# A nanobody against a Bacillaceae stress protein

A tyrosine on one of the target's helices offers a binder two kinds of contact: an aromatic ring to lean on and a hydroxyl for hydrogen bonding. It belongs to a stress protein from Bacillaceae, possibly represented here by a single domain, and the binder is a 121-residue nanobody. Nothing here is measured in a laboratory; the structures are predicted, and each effect is judged from a computed assessment of the interface.

Target sequence: MNFCSNKYKNYPWQHIVFFKFNEKSTNEYEQCLLDVLLSFKKTIPGIIELTAAFNDTDELDRIQGFRLGLQIIFENKQSLIEYAMNPNHLYFQKQLGPVFENAIVVDYPLKYEKKK

Starting nanobody: EVQLVESGGGTVQPGGSLRLSCEVSGTISRIFRMGWDRQAPGKQRELVATIYRDGIAYYADSVKGRFAISRDKDKNTVYLEMNNLKPEDTAVYYCDVVTIDRRRREADDSWGQGTQVTVSS

Modelled complex:
């Protein structure tokens, strides 16, 4: 077995993003951005699961200004790669630009097999 | 739910023009985007054009500069103006609508029955 090979390309992949918005943003604009994220499930191929919502934590001192979360499980790494260039994702990036301050992105494969 | 009725298909010669229409009824206040896909015999369905709630449009490279998507907000109708038609544009054209339910945090899609466009001499 070659552990340096592309064995991860067949596993589902978790994609997690938290967004921080600048002072030009409004609550309604951020709701419109959430609508775009929710649309991905029906418009972008290869998505197994998608959740998106505003930050609702009681840990207010740990928010660090990040108000919107996105979580996607893709069928495989290739689906995650193709997502970046999908028209609906590019539309989101265009709408995000004017109000964007920062984001945190976490990607990792879901390697657990439970069939033993 | 939403209902979609497509019209405007037909047969034209190469270089000709057609205008497709898709009238949408039902729960229209949650429409996020509207669009057109097409499927030629033996090929996979492909995106042709889409228009978002704010009027921004996207086009497939194969139709860019020849097709124009637009909507009439008063009638909840989306149009596809197809110019300089080519034989490879021959397909069944499907209207689609994506809606957002903010309470459920979910998207839904709806499709029309399709309208045939044939480009032949």
């Amino acid at each position: 077995m070659n552990f340096c090979s592309n064995k991860y390309k067949n596993y589902p992949w978790q994609h997690i993003v938290f967004f921080k918005f600048n002072e030009k943003s409004t609550n309604e604009y951020e709701q419109c951005l959430l609508d775009v994220l929710l649309s991905f499930k029906k418009t972008i191929p290869g998505i197994i699961e998608l959740t998106a919502a505003f930050n609702d934590t009681d840990e207010l001192d740990r928010i660090q200004g990040f108000r919107l979360g996105l979580q996607i499980i893709f069928e495989n790494k290739q689906s995650l790669i193709e997502y970046a260039m999908n028209p609906n994702h590019l539309y989101f990036q265009k709408q995000l630009g004017p109000v964007f301050e920062n984001a945190i992105v976490v990607d990792y494969p879901l390697k657990y097999e439970k069939k033993k | 739910e939403v209902q979609l009725v497509e019209s405007g298909g037909g047969t034209v010669q190469p270089g000709g023009s057609l205008r497709l229409s898709c009238e949408v009824s039902g729960t229209i206040s949650r429409i996020f985007r509207m669009g057109w896909d097409r499927q030629a015999p033996g090929k996979q369905r492909e995106l042709v054009a889409t228009i978002y709630r704010d009027g921004i449009a996207y086009y497939a490279d194969s139709v860019k500069g020849r097709f124009a998507i637009s909507r009439d907000k008063d009638k909840n109708t989306v149009y596809l103006e197809m110019n300089n038609l080519k034989p490879e544009d021959t397909a069944v054209y499907y209207c689609d609508v994506v809606t957002i339910d903010r309470r459920r945090r979910e998207a839904d899609d709806s499709w029309g029955q399709g309208t045939q466009v044939t480009v032949s001499s």

Numbering runs sequentially along each chain, not by an antibody scheme. The nanobody's CDR2 loop meets that tyrosine, Tyr91, along with the target's Pro87 and Asn88, while CDR1 and CDR3 lie against the stretch from Glu28 to Thr43. Each mutant is made from, and compared with, the incumbent, the best design so far. All replacements are in the binder.

## 1. F32W/R33I/Y52S/D109N

In CDR1, Phe32 rests on the target's Asp35, Val36 and Ser39, and Arg33 on Thr43. Tyr52 of CDR2 hydrogen-bonds to Asn88 and leans on Tyr91, while Asp109 of CDR3 touches Lys42. The modelled interface deteriorates sharply, and no reliable pose emerges. With all three loops altered, no single replacement can be blamed.

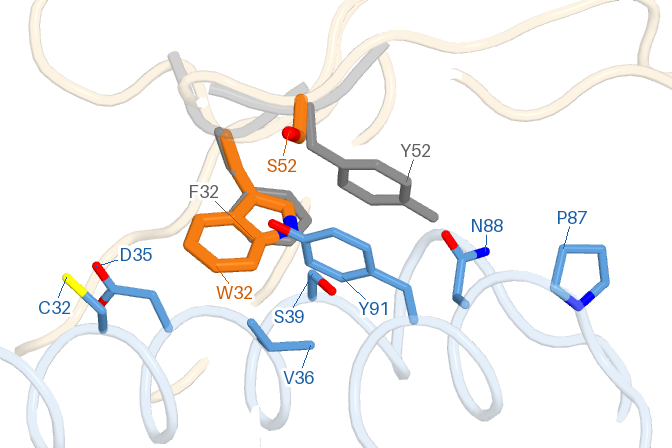
F32W and Y52S overlaid on the incumbent's pose near Asp35, Val36, Asn88 and Tyr91, with old side chains gray, new ones orange and target residues blue. Only one of the repeated predictions is pictured each time, with dashes for its possible hydrogen bonds; some don't hold up in repeat predictions, and the text doesn't count them.

## 2. A107V

Ala107, in CDR3, sets its methyl group against the target's Lys42. Valine brings a severe deterioration, leaving the placement of the nanobody uncertain. There may be too little room for a branched side chain.

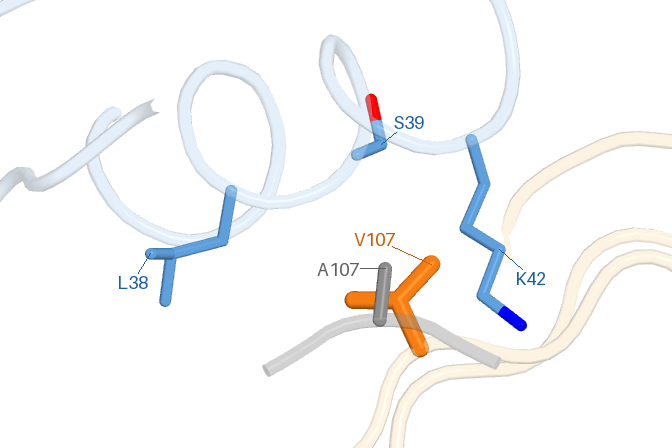
A107V beside the target's Leu38, Ser39 and Lys42.

## 3. Y58D/I100F/D109E

The binder's Tyr58 covers the target's Pro87, Ile100 lies across Asp35, Leu38 and Ser39, and Asp109 meets Lys42. The modelled interface deteriorates so far that no trustworthy pose remains. Losing a ring against proline could be costly, as could crowding the helix with phenylalanine, but the effects cannot be separated.

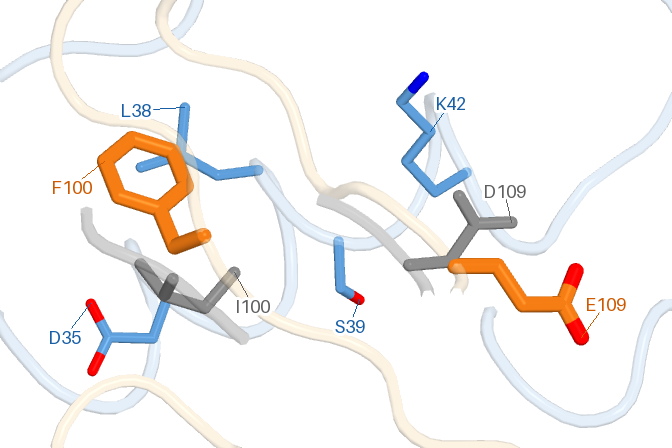
I100F and D109E overlaid on the incumbent's pose near Asp35, Leu38, Ser39 and Lys42.

## 4. A107I

Isoleucine now replaces the small Ala107 next to the target's Lys42. The deterioration is large, and the complex is no longer modelled with confidence. Both isoleucine and valine branch at the β-carbon, which suggests that this spot tolerates added bulk or branching poorly.

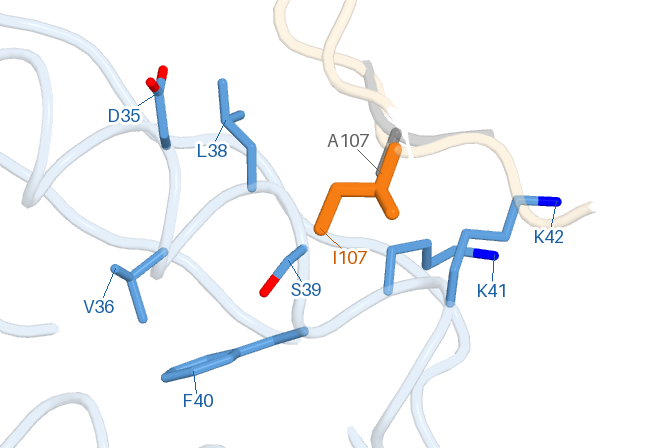
A107I overlaid on the incumbent's pose near Leu38, Ser39 and Lys42.

## 5. Y52K

Tyr52 combines a hydrogen bond to the target's Asn88 with packing against Tyr91. With lysine, the modelled interface deteriorates drastically and yields no dependable pose. Lysine can donate hydrogen bonds, but its flexible chain is probably a poor substitute for a flat ring that holds its polar tip in place.

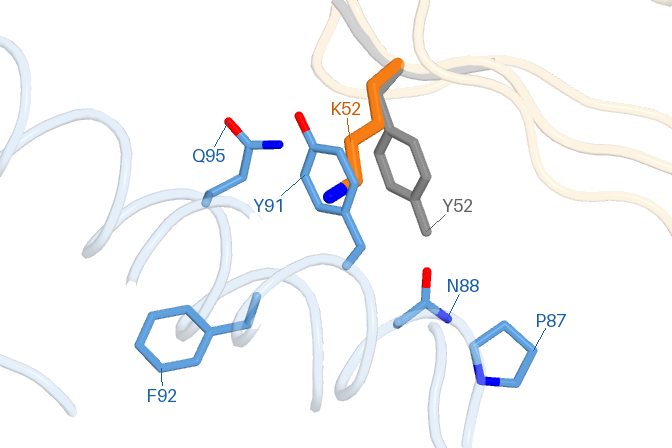
Y52K overlaid on the incumbent's pose near Pro87, Asn88 and Tyr91.

## 6. R102H

From CDR3, Arg102 forms salt bridges with the target's Glu28 and Asp35 and packs against Gln31 and Asp35. The modelled interface deteriorates. Histidine still touches Asp35 and hydrogen-bonds to it, but the salt bridges and the Gln31 contact disappear. Shorter and mostly neutral, it seems less suited to this acidic patch.

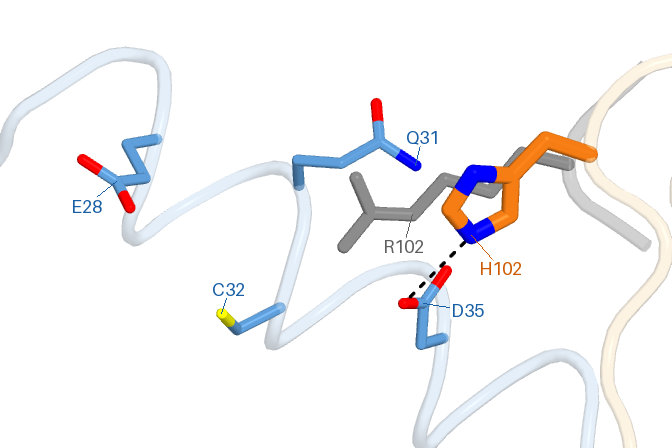
R102H with the target's Glu28, Gln31 and Asp35.

## 7. D108L

Asp108 of CDR3 only grazes the target's Lys42. Exchanging it for leucine leaves the modelled interface essentially unchanged. Leucine is just as peripheral, and the neighbouring Asp109 gains a salt bridge to Lys42 without evident benefit. Position 108 appears to contribute little, and the incumbent stays.

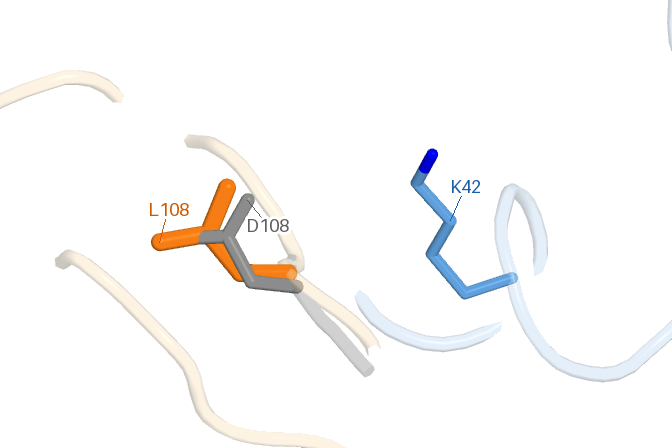
D108L beside the target's Lys42.

## 8. V98R

Val98, at the base of CDR3, makes glancing contact with the target's Ser39 and Thr43. Arginine causes a steep deterioration, with no settled pose. A long, positive side chain may be hard to accommodate so near the target's Lys42, or it may disturb the loop itself.

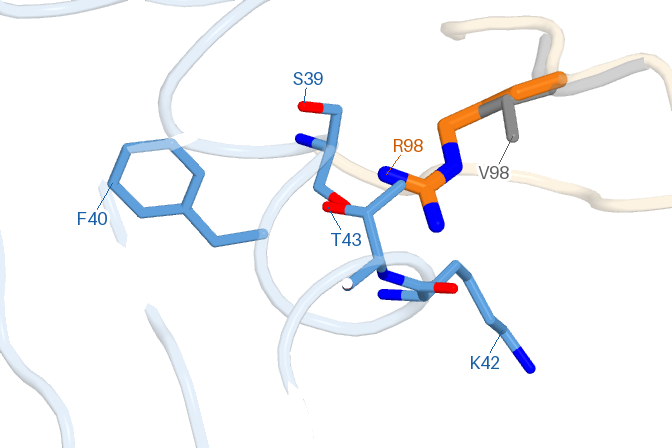
V98R overlaid on the incumbent's pose near Ser39, Lys42 and Thr43.

## 9. Y52D

Aspartate takes the place of Tyr52, the partner of the target's Asn88 and Tyr91. The modelled interface deteriorates heavily, and the nanobody finds no convincing position. Since either charge fares badly here, the likelier explanation is the loss of tyrosine's shape and reach.

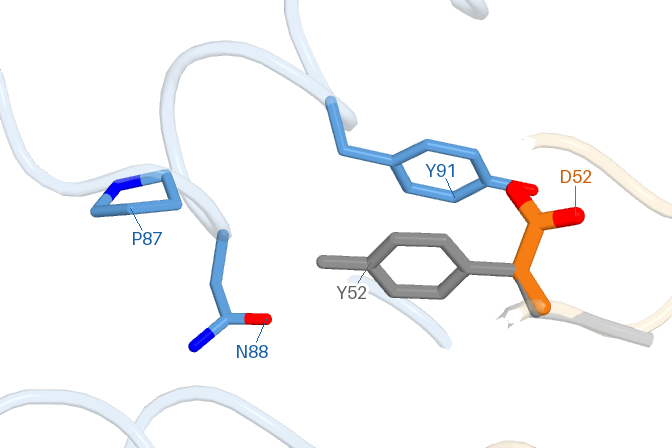
Y52D overlaid on the incumbent's pose near Pro87, Asn88 and Tyr91.

## 10. Y52T/R102Q/E106D/D108S

Tyr52 engages the target's Asn88 and Tyr91, and Arg102 pairs with Glu28 and Asp35, whereas Glu106 and Asp108 merely brush Leu38 and Lys42, respectively. A major deterioration follows, without a credible pose. The earlier single replacements make positions 52 and 102 the natural suspects, although this mutant isolates neither.

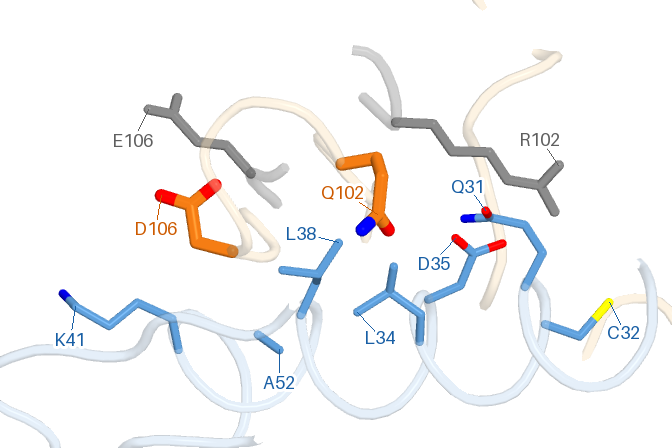
R102Q and E106D overlaid on the incumbent's pose near Gln31, Asp35 and Leu38.

## 11. R102T

Threonine replaces Arg102, whose positive tip reaches the target's Glu28 and Asp35. The modelled interface deteriorates greatly, and its geometry becomes uncertain. Threonine is uncharged and shorter even than histidine, so its poorer showing fits a need for both length and charge.

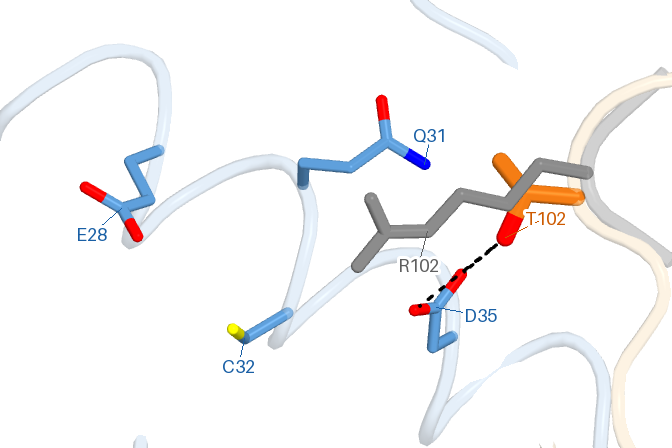
R102T with the target's Glu28, Gln31 and Asp35.

## 12. F32I

The ring of Phe32 lies on the target's Asp35, Val36 and Ser39. With isoleucine the modelled interface improves, and this mutant becomes the incumbent. Ile32 touches the same residues, so the contacts alone do not explain the gain. A compact aliphatic group may simply sit more comfortably on the helix.

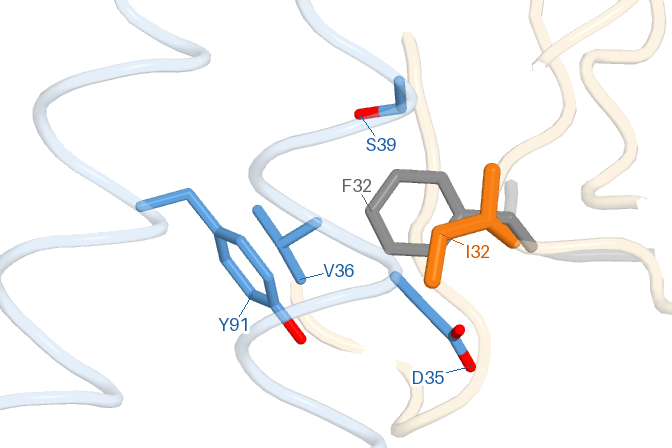
F32I against the target's Asp35, Val36 and Ser39.

## 13. I100T

Ile100 spans the target's Asp35, Leu38 and Ser39. Threonine makes the modelled interface deteriorate. It keeps touching Asp35 and adds a hydrogen bond to it, but loses Leu38 and Ser39. The polar contact apparently cannot repay the lost nonpolar packing.

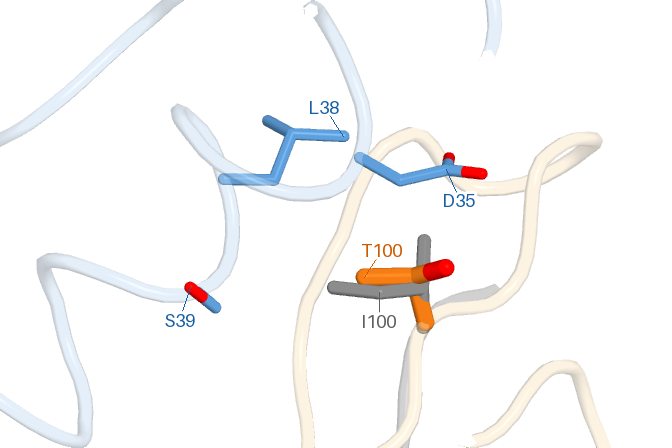
I100T against the target's Asp35, Leu38 and Ser39.

## 14. I28L/R53F/I56V

The binder's Ile28, in CDR1, and Arg53, in CDR2, have no stable contact with the target, while Ile56 touches Tyr91 and Lys94. The modelled interface improves, and all three replacements are carried forward. Phe53 now packs on the target's Cys32, Val56 keeps Tyr91 but gives up Lys94, and Leu28 remains out of contact. An aromatic ring suits cysteine's polarizable sulfur, a plausible source of the gain, though the credit belongs to the set.

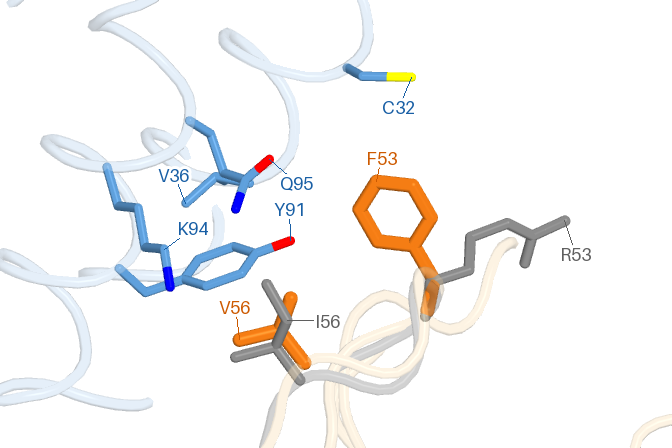
I56V and R53F with the target's Cys32, Tyr91 and Lys94.

## 15. R33Y/F53W/D54L/Y58T

In the incumbent, Arg33 touches the target's Thr43 and also hydrogen-bonds to Asn88. Phe53 meets Cys32, Asp54 both packs on and hydrogen-bonds to Tyr91, and Tyr58 covers Pro87. The modelled interface deteriorates severely, leaving no reliable pose. Leucine cannot reproduce Asp54's hydrogen bond, and the other replacements add or remove considerable bulk, so several causes are possible.

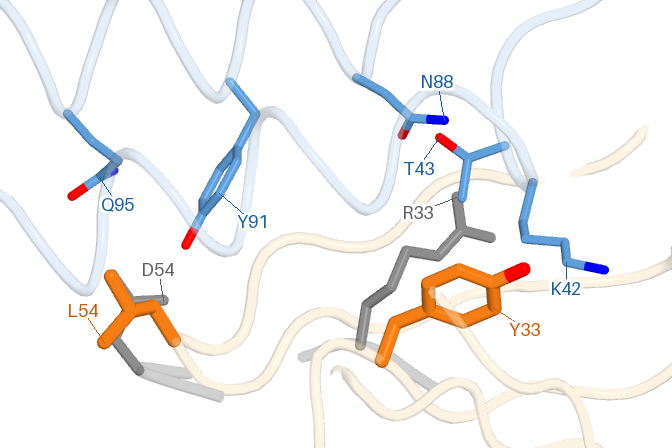
D54L and R33Y overlaid on the incumbent's pose near Thr43, Asn88 and Tyr91.

## 16. R33L/A57T/R105N/D109S

Arg33 contacts the target's Thr43 and Asn88, and Ala57 of CDR2 has no lasting partner. In CDR3, Arg105 lies on Leu38 and Ala53, and Asp109 on Lys42. The modelled interface improves, making this mutant the incumbent.

Leu33 keeps Thr43 without the hydrogen bond to Asn88, Ser109 still touches Lys42, and Thr57 stays off the target. Asn105 retains Leu38 and trades the Ala53 contact for a hydrogen bond to the backbone of the target's Ala52. Elsewhere in the binder, Val98 now packs on Lys42, and Arg102 loses its packing on Asp35 while keeping that salt bridge. A short amide is well suited to an accessible strand backbone, but its share of the gain is unknown.

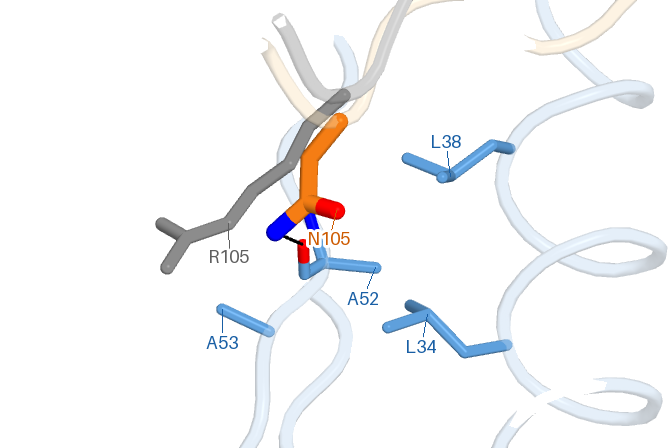
R105N with the target's Leu38, Ala52 and Ala53.

## The resulting design

The best design overall is mutant 16, which carries I28L/F32I/R33L/R53F/I56V/A57T/R105N/D109S. Its modelled interface is far better than the starting one and is predicted with confidence.

Final nanobody: EVQLVESGGGTVQPGGSLRLSCEVSGTLSRIILMGWDRQAPGKQRELVATIYFDGVTYYADSVKGRFAISRDKDKNTVYLEMNNLKPEDTAVYYCDVVTIDRRRNEADSSWGQGTQVTVSS

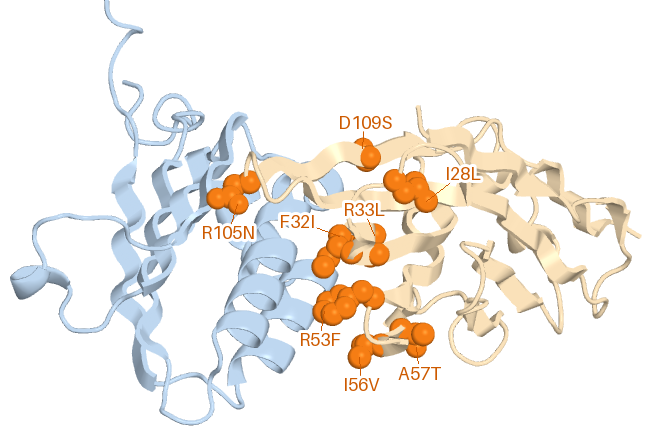
The whole final complex, with the target pale blue, the binder pale orange and side chains that differ from the start as orange spheres.

## What this target wants

Around the target's Tyr91 and Asn88, the predictions favor a tyrosine at binder position 52, since neither lysine nor aspartate can stand in for it. Asp54, Val56 and Tyr58 complete this patch by contacting Tyr91 and Pro87, although none is tested alone.

On the helix bearing the target's Asp35, they favor a long, positive side chain at binder position 102, and in the final model the binder's Arg30 also forms a salt bridge to Asp35. The adjoining surface, including Val36, Leu38 and Ser39, is best served by aliphatic packing, with isoleucine preferred to phenylalanine at binder position 32 and to threonine at 100. The binder's Phe53 against Cys32, Leu33 against Thr43, Asn105 at the Ala52 backbone and Ser109 against Lys42 are supported only as parts of combinations.

Near the target's Lys42, the predictions favor small side chains: alanine at binder position 107 and valine at 98, with more latitude at 108. They argue against branched bulk at 107, arginine at 98, shorter neutral residues at 102, and giving up packing at 100 for a hydrogen bond.